# Design review: a minibinder for an Alicyclobacillus RCK domain protein

The starting design was an 82-residue helical minibinder against an RCK N-terminal domain-containing protein from Alicyclobacillus. Structures and changes in binding all came from a structure prediction model, and none was measured experimentally.

Target, possibly one domain of the protein: MTIRMLVAAFHPESQRYVKFATESGMIVRVLDCVESEHKRLVRRFGDAVLTVRGTRGEVRKTVAAEGFEVAVVHEGEDFVLTALITQSLREAGVPLVVVVTSDITRAAMYRKLGAHQVIAADSEDEAWSALEGMLPNFATA

Starting binder: MSTEEEAKEFFDSLLEKIKFSPEERKALKKAKKEAIEEKLYEASKIAMKLLQVLASQELPLSLGRKVHEFMKENLKEFFEEQ

In silico complex, binder last:
Amino acid sequence: MTIRMLVAAFHPESQRYVKFATESGMIVRVLDCVESEHKRLVRRFGDAVLTVRGTRGEVRKTVAAEGFEVAVVHEGEDFVLTALITQSLREAGVPLVVVVTSDITRAAMYRKLGAHQVIAADSEDEAWSALEGMLPNFATA
Amino acid sequence: MSTEEEAKEFFDSLLEKIKFSPEERKALKKAKKEAIEEKLYEASKIAMKLLQVLASQELPLSLGRKVHEFMKENLKEFFEEQ
């Protein structure tokens, strides 16, 4: 089964997740829910962009309709948006919601908001290494 | 923030400065009461209570930005990390 990954990257440099996931044979979508980021995301990720506007409920509905095995939420400067999206992805039924933060003291908060796992990492390479160990048993076959 | 009065003031000011829906206002007033009852006066615990309440609502994403800016101004301890 092909793994579908949603990347919700509220950090402007979070492009390596898409590269890594694609190289691993995953289907990857990039959540676009911040209007000011739209042009950048479309330029960088093209058809992989999943655009959602409106309420967090619209995020929940759109994500649930497409269906993902894993979502990676990379903490950004807009902390409230990061937290609300984390909860929305859990409510959408994503079975593995992973939050990447640079501040481990926030891990408990993200877990209470719905994150299944929280990775404390200083780089996307470090975060990806930890994430690979959490992925569904993709390579078992 | 570290006192009951500061925690009350945080929620009261939030409710005054941001136009929430009636359901959101009710939920935030309940969160204020719970924070006081549970003595959650640390900025991180206030932030958690607020975010949990907002996550239970059909909050417009644009309103989340207004809440974020309010938190930056009023929960500085939560945002001031070195």

On the binder's third helix, Met48, Leu51 and Ala55 lay against a largely nonpolar target surface that included Phe79, Val80, Ala83 and Met109. The following loop and Leu61 hydrogen-bonded along the target's Gly54 to Gly57, while the fourth helix brought Val67 and His68 to the target's Glu77 to Val80 stretch.

All mutations were in the binder. Each variant was made from, and compared with, the template, meaning the best design up to that point.

## L51Y

L51Y was predicted to bind worse. Leu51 had rested on the target's Phe79, Val80 and Ala83, and with tyrosine the model found no reliable placement for the binder. A rigid ring with a polar hydroxyl may fit this nonpolar patch poorly.

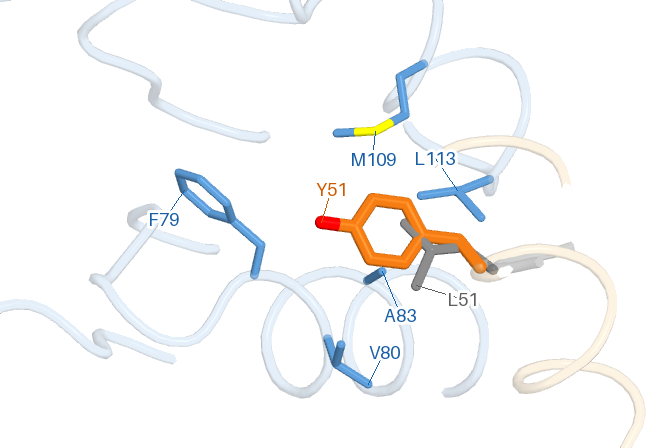
L51Y, with the old side chain in gray, the new one in orange, and target residues including Phe79, Val80 and Ala83 in blue. Each close-up shows one of several predicted models, with close polar atoms joined by dashes; a bond that most other predictions lack is treated as absent in the text.

## L51F, E58R and L59M

Predicted affinity was lower with L51F, E58R and L59M together, and the binding mode became uncertain. Phenylalanine again put a ring at position 51, while arginine replaced a glutamate that had formed a salt bridge with the target's Arg60. Crowding or charge repulsion could be responsible, but neither can be separated from the effect of Met59.

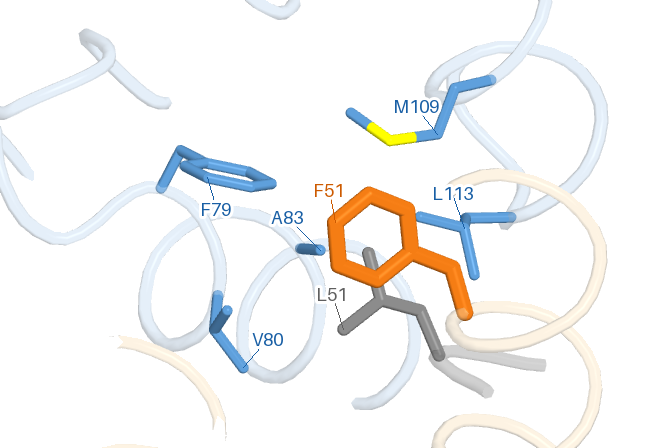
L51F beside the target's Phe79, Val80, Ala83, Met109 and Leu113.

## I18Y

I18Y was inferior by the score. Ile18 sat in a binder loop without persistent target contact, yet the variant could not be docked with confidence. The contacts do not explain this.

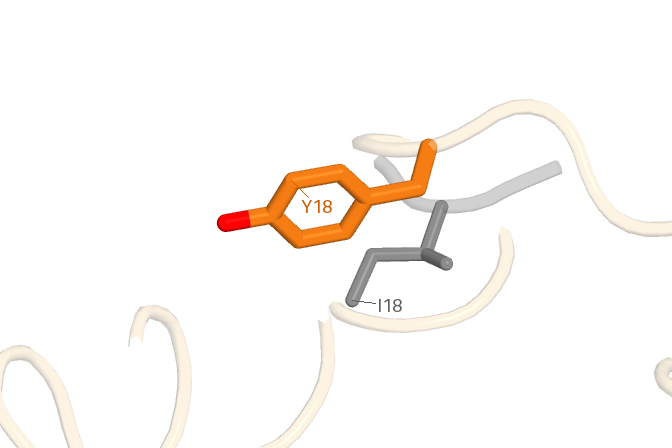
I18Y overlaid on the template's pose, with no target residue near enough to show.

## L51V, L54V and A55Q

The combination of L51V, L54V and A55Q was expected to be a weaker binder, and it gave no dependable complex. It shortened both Leu51 and Leu54, which had only grazed the target's Arg56 and Leu84, and put a long polar side chain where Ala55 had met the target's Gln87. Packing along the third helix may have suffered, though no single mutation can be blamed.

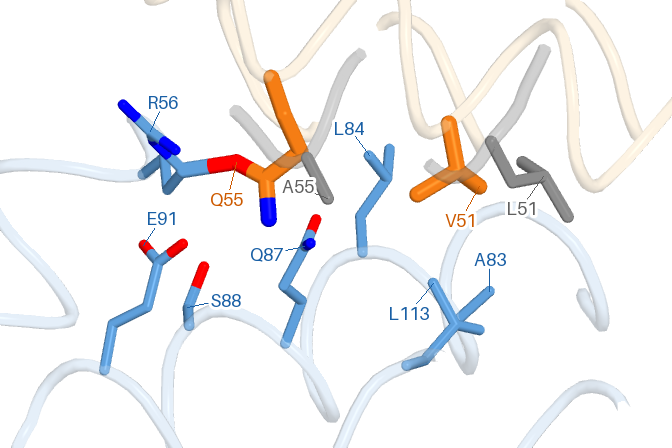
A55Q and L51V with the target's Arg56, Ala83, Leu84, Gln87 and Leu113.

## Q52E, Q57P and L61V

With Q52E, Q57P and L61V, the binder was predicted to bind worse. Gln52 had been peripheral, but Gln57 had made a backbone hydrogen bond to the target's Arg56, and Leu61 had nestled against the target's Gly54, Thr55 and Arg56. The variant's position was unresolved, leaving a stiffened loop and a shortened side chain at 61 as possible causes.

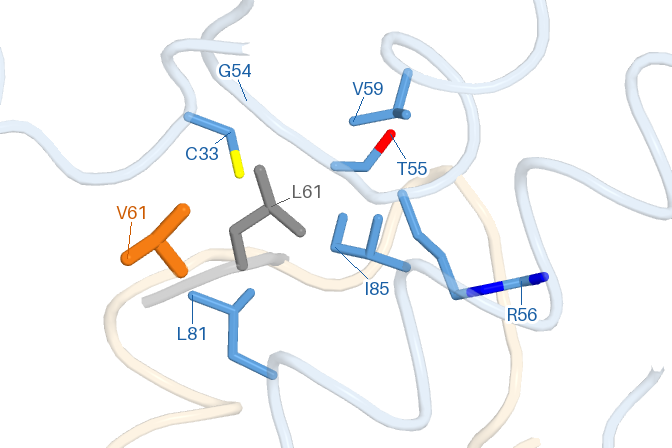
L61V overlaid on the template's pose, near the target's Cys33, Gly54, Thr55 and Arg56.

## E58D

Predicted affinity was higher with E58D, which became the template. Glu58 had paired with the target's Arg60 and hydrogen-bonded to the backbone of Gly57. The shorter aspartate gave up the salt bridge, kept the Gly57 bond, and both touched and hydrogen-bonded to the target's Thr55. This close polar fit apparently outweighed the lost ion pair and a lost contact between binder Phe78 and target Met109.

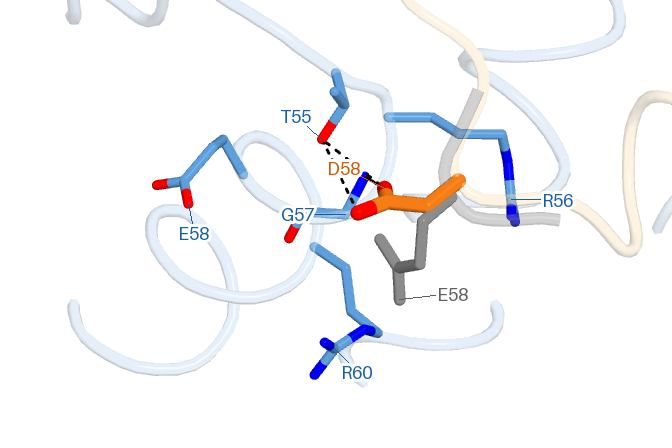
E58D among the target's Thr55, Arg56, Gly57 and Arg60.

## A55V

A55V was superior by the score and was carried forward. Valine retained alanine's backbone hydrogen bond to the target's Arg56 and its contact with Gln87, and also reached Ala83, Leu84 and Leu113. Binder Leu51 now met Leu113 too. The extra methyl groups probably filled nonpolar space that alanine had left open.

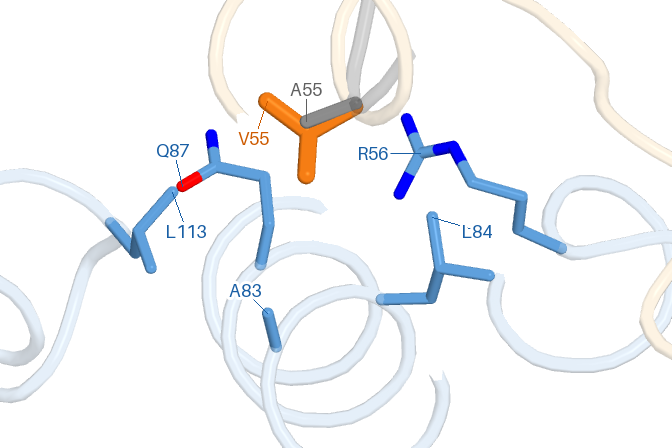
A55V with the target's Arg56, Ala83, Leu84, Gln87 and Leu113.

## L59Y

L59Y was expected to be a much weaker binder. In the template, Leu59 touched the target's Leu84 and shared a main-chain hydrogen bond with Arg56. Tyrosine kept the first interaction and lost the second, suggesting that the bulky ring pushed the loop out of alignment.

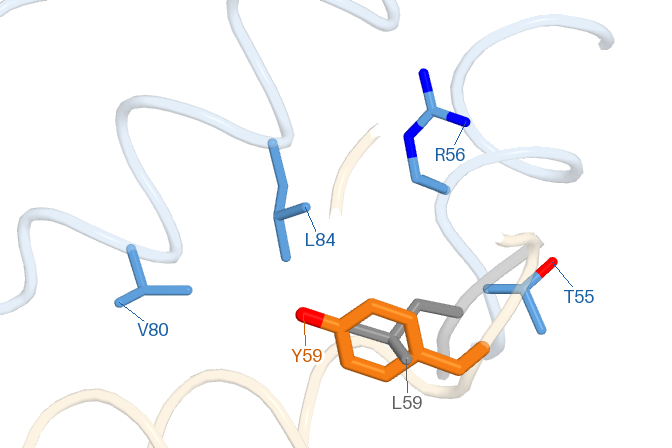
L59Y near the target's Thr55, Arg56, Val80 and Leu84.

## D58V

Predicted affinity was far lower with D58V. Valine still touched the target's Thr55, but its side chain could not replace aspartate's hydrogen bonds to Thr55 and the Gly57 backbone. Binder Met48, Leu51 and Val55 also lost some packing, so those bonds may have helped seat the neighboring helix.

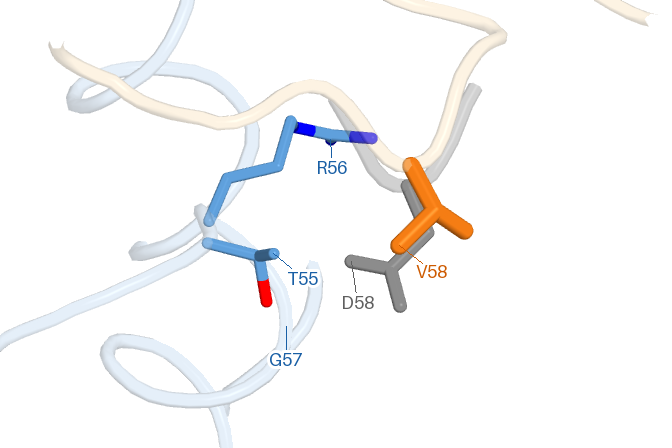
D58V beside the target's Thr55, Arg56 and Gly57.

## L61D

L61D was predicted to bind far worse. Besides its main-chain bond to the target's Gly54, Leu61 had been enclosed by Cys33, Thr55, Arg56, Leu84 and Ile85. With aspartate, the model no longer settled on a binding mode, plausibly because burying a charge in this partly hydrophobic pocket is costly.

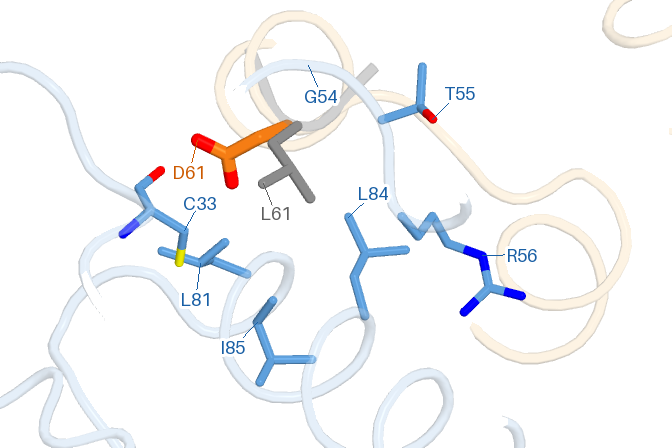
L61D overlaid on the template's pose, among the target's Cys33, Gly54, Thr55, Arg56, Leu84 and Ile85.

## L59I

L59I was expected to be a stronger binder and joined the template. Like leucine, isoleucine touched the target's Leu84 and made the main-chain bond to Arg56, so the contacts do not account for the gain. Its beta-branched shape may have favored the bound conformation of the loop.

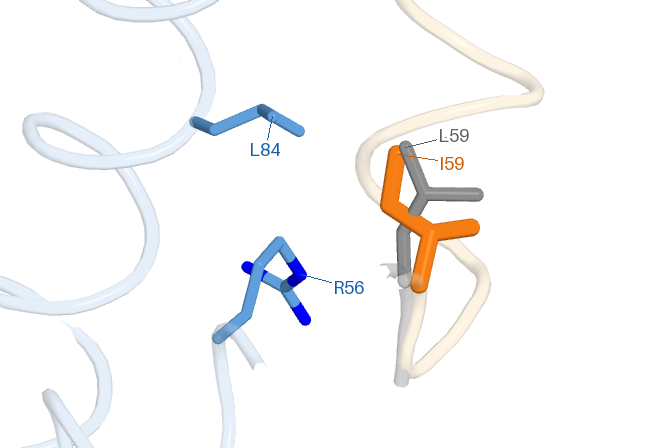
L59I with the target's Arg56 and Leu84.

## E42L, G64S and R65K

The variant carrying E42L, G64S and R65K was inferior by the score. Position 42 stayed off the interface. Where Gly64 had only brushed the target, serine hydrogen-bonded to its Asp78 and lay against Val80 and Leu81. However, Arg65's salt bridge to Asp78 gave way to a backbone hydrogen bond from Lys65, and binder residues 57 and 59 lost their bonds to the target's Arg56. Those losses may have outweighed the new contacts.

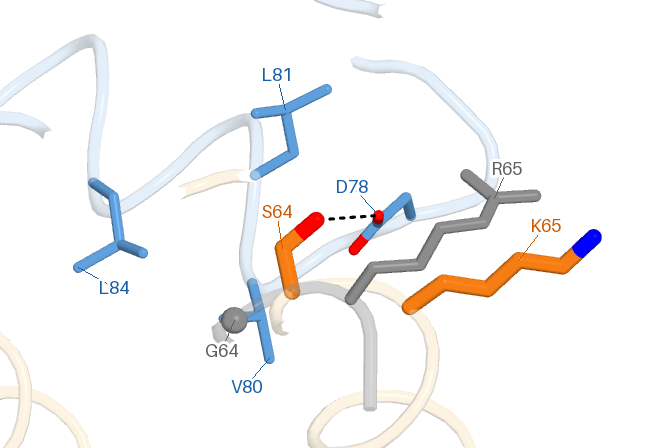
G64S and R65K with the target's Asp78, Val80, Leu81 and Leu84.

## F11W, K39G and G64S

F11W, K39G and G64S together were predicted to bind better, and all three entered the template. Positions 11 and 39 had no lasting target contact before or after. Ser64 again engaged the target's Asp78, Val80 and Leu81, this time with the loop's bonds to Arg56 intact. Binder Arg65 gained a backbone hydrogen bond to Asp78, and Val67 came against Val80. Serine's small polar side chain offers the most visible explanation, but it was never tested alone.

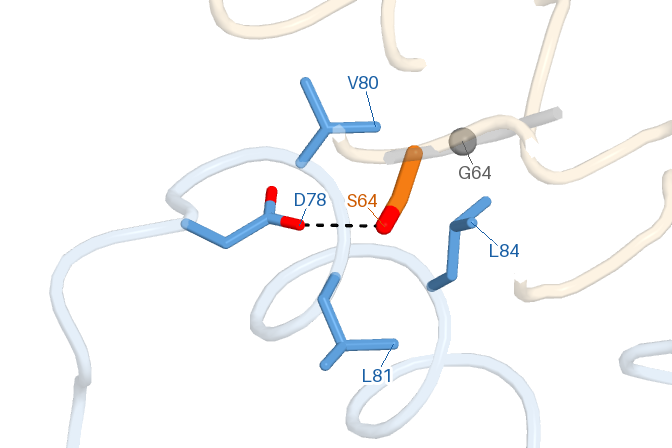
G64S beside the target's Asp78, Val80, Leu81 and Leu84.

## Q57E

Predicted affinity was essentially unchanged by Q57E, and the template kept glutamine. Glu57 lost the backbone hydrogen bond to the target's Arg56, while nearby packing shifted with both gains and losses. That bond appeared dispensable here.

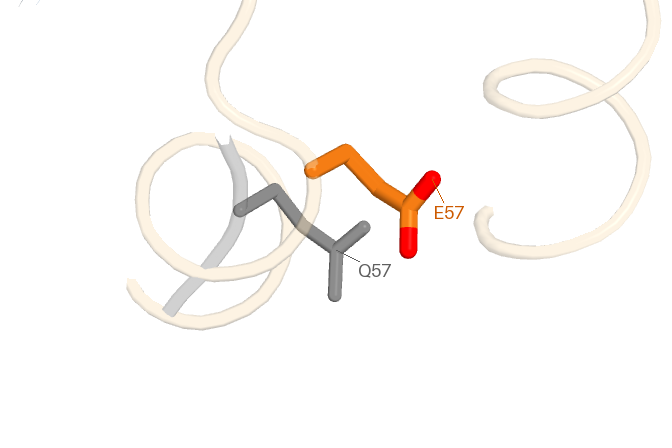
Q57E, with no target residue close enough to draw.

## L61E

L61E was expected to be a far weaker binder. Leucine had fitted against the target's Cys33, Thr55 and Arg56, whereas glutamate left the binder without a trustworthy placement. As with aspartate, the pocket seemed to reject a carboxylate despite the nearby arginine.

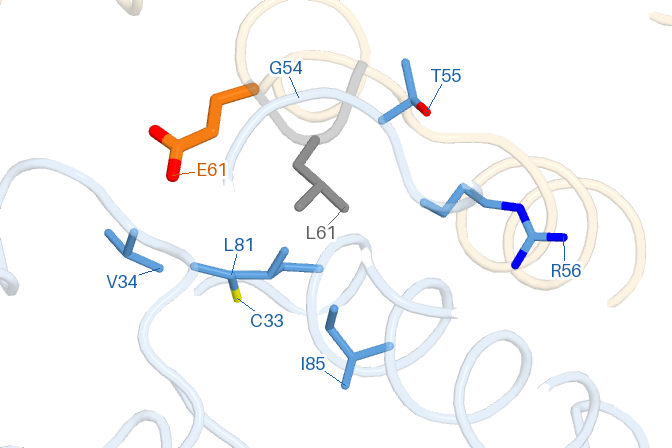
L61E overlaid on the template's pose, near the target's Cys33, Gly54, Thr55, Arg56 and Ile85.

## Q57P

With Q57P alone, predicted affinity was much lower. Proline lost the backbone bond to the target's Arg56 and only skimmed that residue. Since Q57E had lost the same bond without penalty, the likelier cause was proline's restriction of the loop backbone.

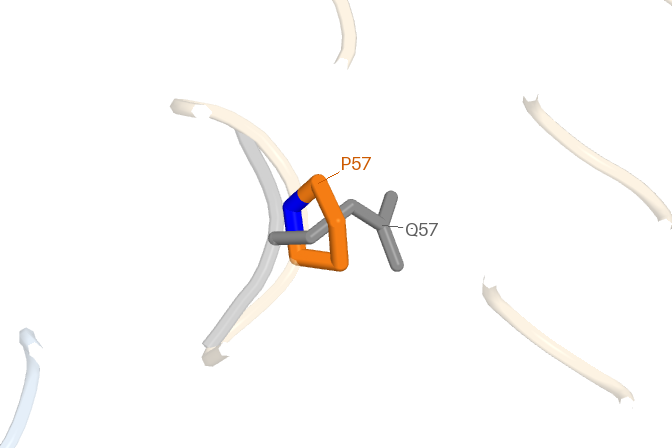
Q57P, with no target residue within drawing range.

## Q52N, R65Q and F78E

Q52N, R65Q and F78E gave a variant that was predicted to bind worse. Position 52 lost only a marginal contact, and Gln65 preserved the backbone bond to the target's Asp78. Binder Phe78 had covered the target's Phe79 and Met109, but glutamate left both and merely brushed Arg106. Met48 and Val55 lost some packing as well. Removing the aromatic ring is a plausible cause, though it was not isolated.

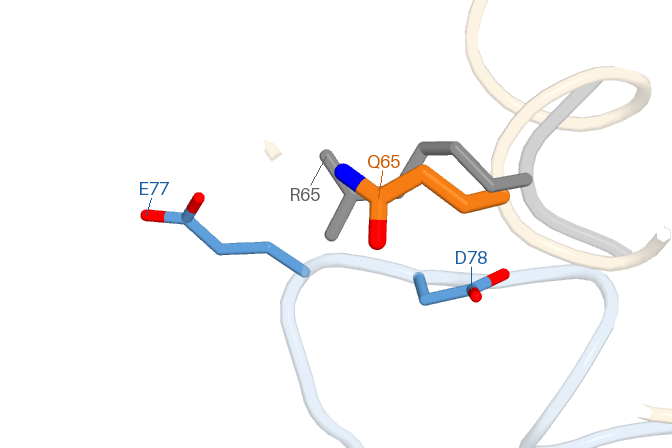
R65Q beside the target's Glu77 and Asp78.

## H68K

H68K was about level by the score, and histidine stayed. Lysine kept the contacts with the target's Asp78, Phe79 and Val80 but lost the hydrogen bonds to the backbone of Glu77 and Phe79. Either those bonds added little, or a positive charge near the acidic residues compensated.

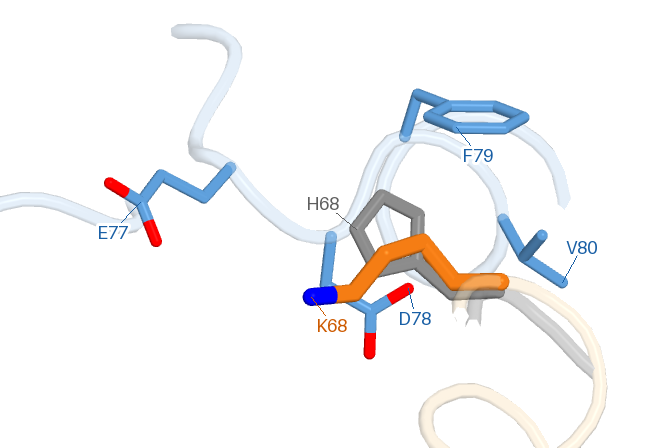
H68K with the target's Glu77, Asp78, Phe79 and Val80.

## The final design and what the target wants

The best design carried F11W, K39G, A55V, E58D, L59I and G64S. It was predicted to bind far better than the start, with a confidently modelled interface.

Final binder: MSTEEEAKEFWDSLLEKIKFSPEERKALKKAKKEAIEEGLYEASKIAMKLLQVLVSQDIPLSLSRKVHEFMKENLKEFFEEQ

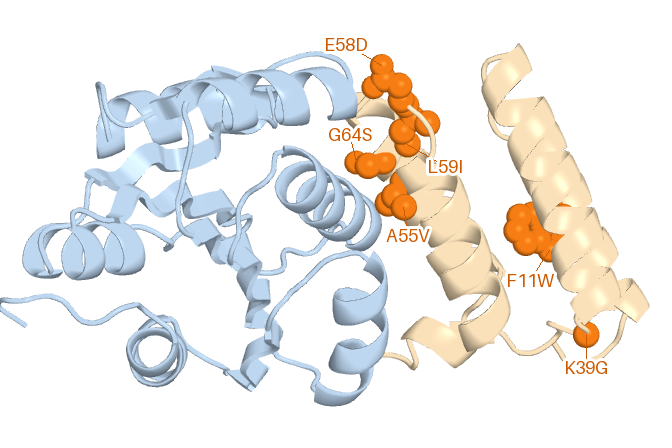
The final complex, with the target in pale blue, the binder in pale orange, and side chains that differ from the start as orange spheres.

The predictions favored modestly sized aliphatic side chains on the nonpolar face formed by the target's Phe79, Val80, Leu84, Met109 and Leu113. Binder Met48, Leu51 and Val55 covered this face, with valine preferred to alanine at 55. Phe78 added aromatic packing at its edge and looked worth keeping.

Along the target's Gly54 to Gly57, they favored a loop able to hold its hydrogen bonds: a short polar aspartate at binder position 58, isoleucine at 59, and leucine at 61 in the pocket beside target Cys33. Near the target's Asp78, serine at 64 fitted well, although its benefit was seen only alongside other mutations. Position 57 tolerated glutamate, and 68 tolerated lysine.

The predictions argued against tyrosine at 18, 51 or 59, proline at 57, valine at 58 and, strongly, an acidic side chain at 61.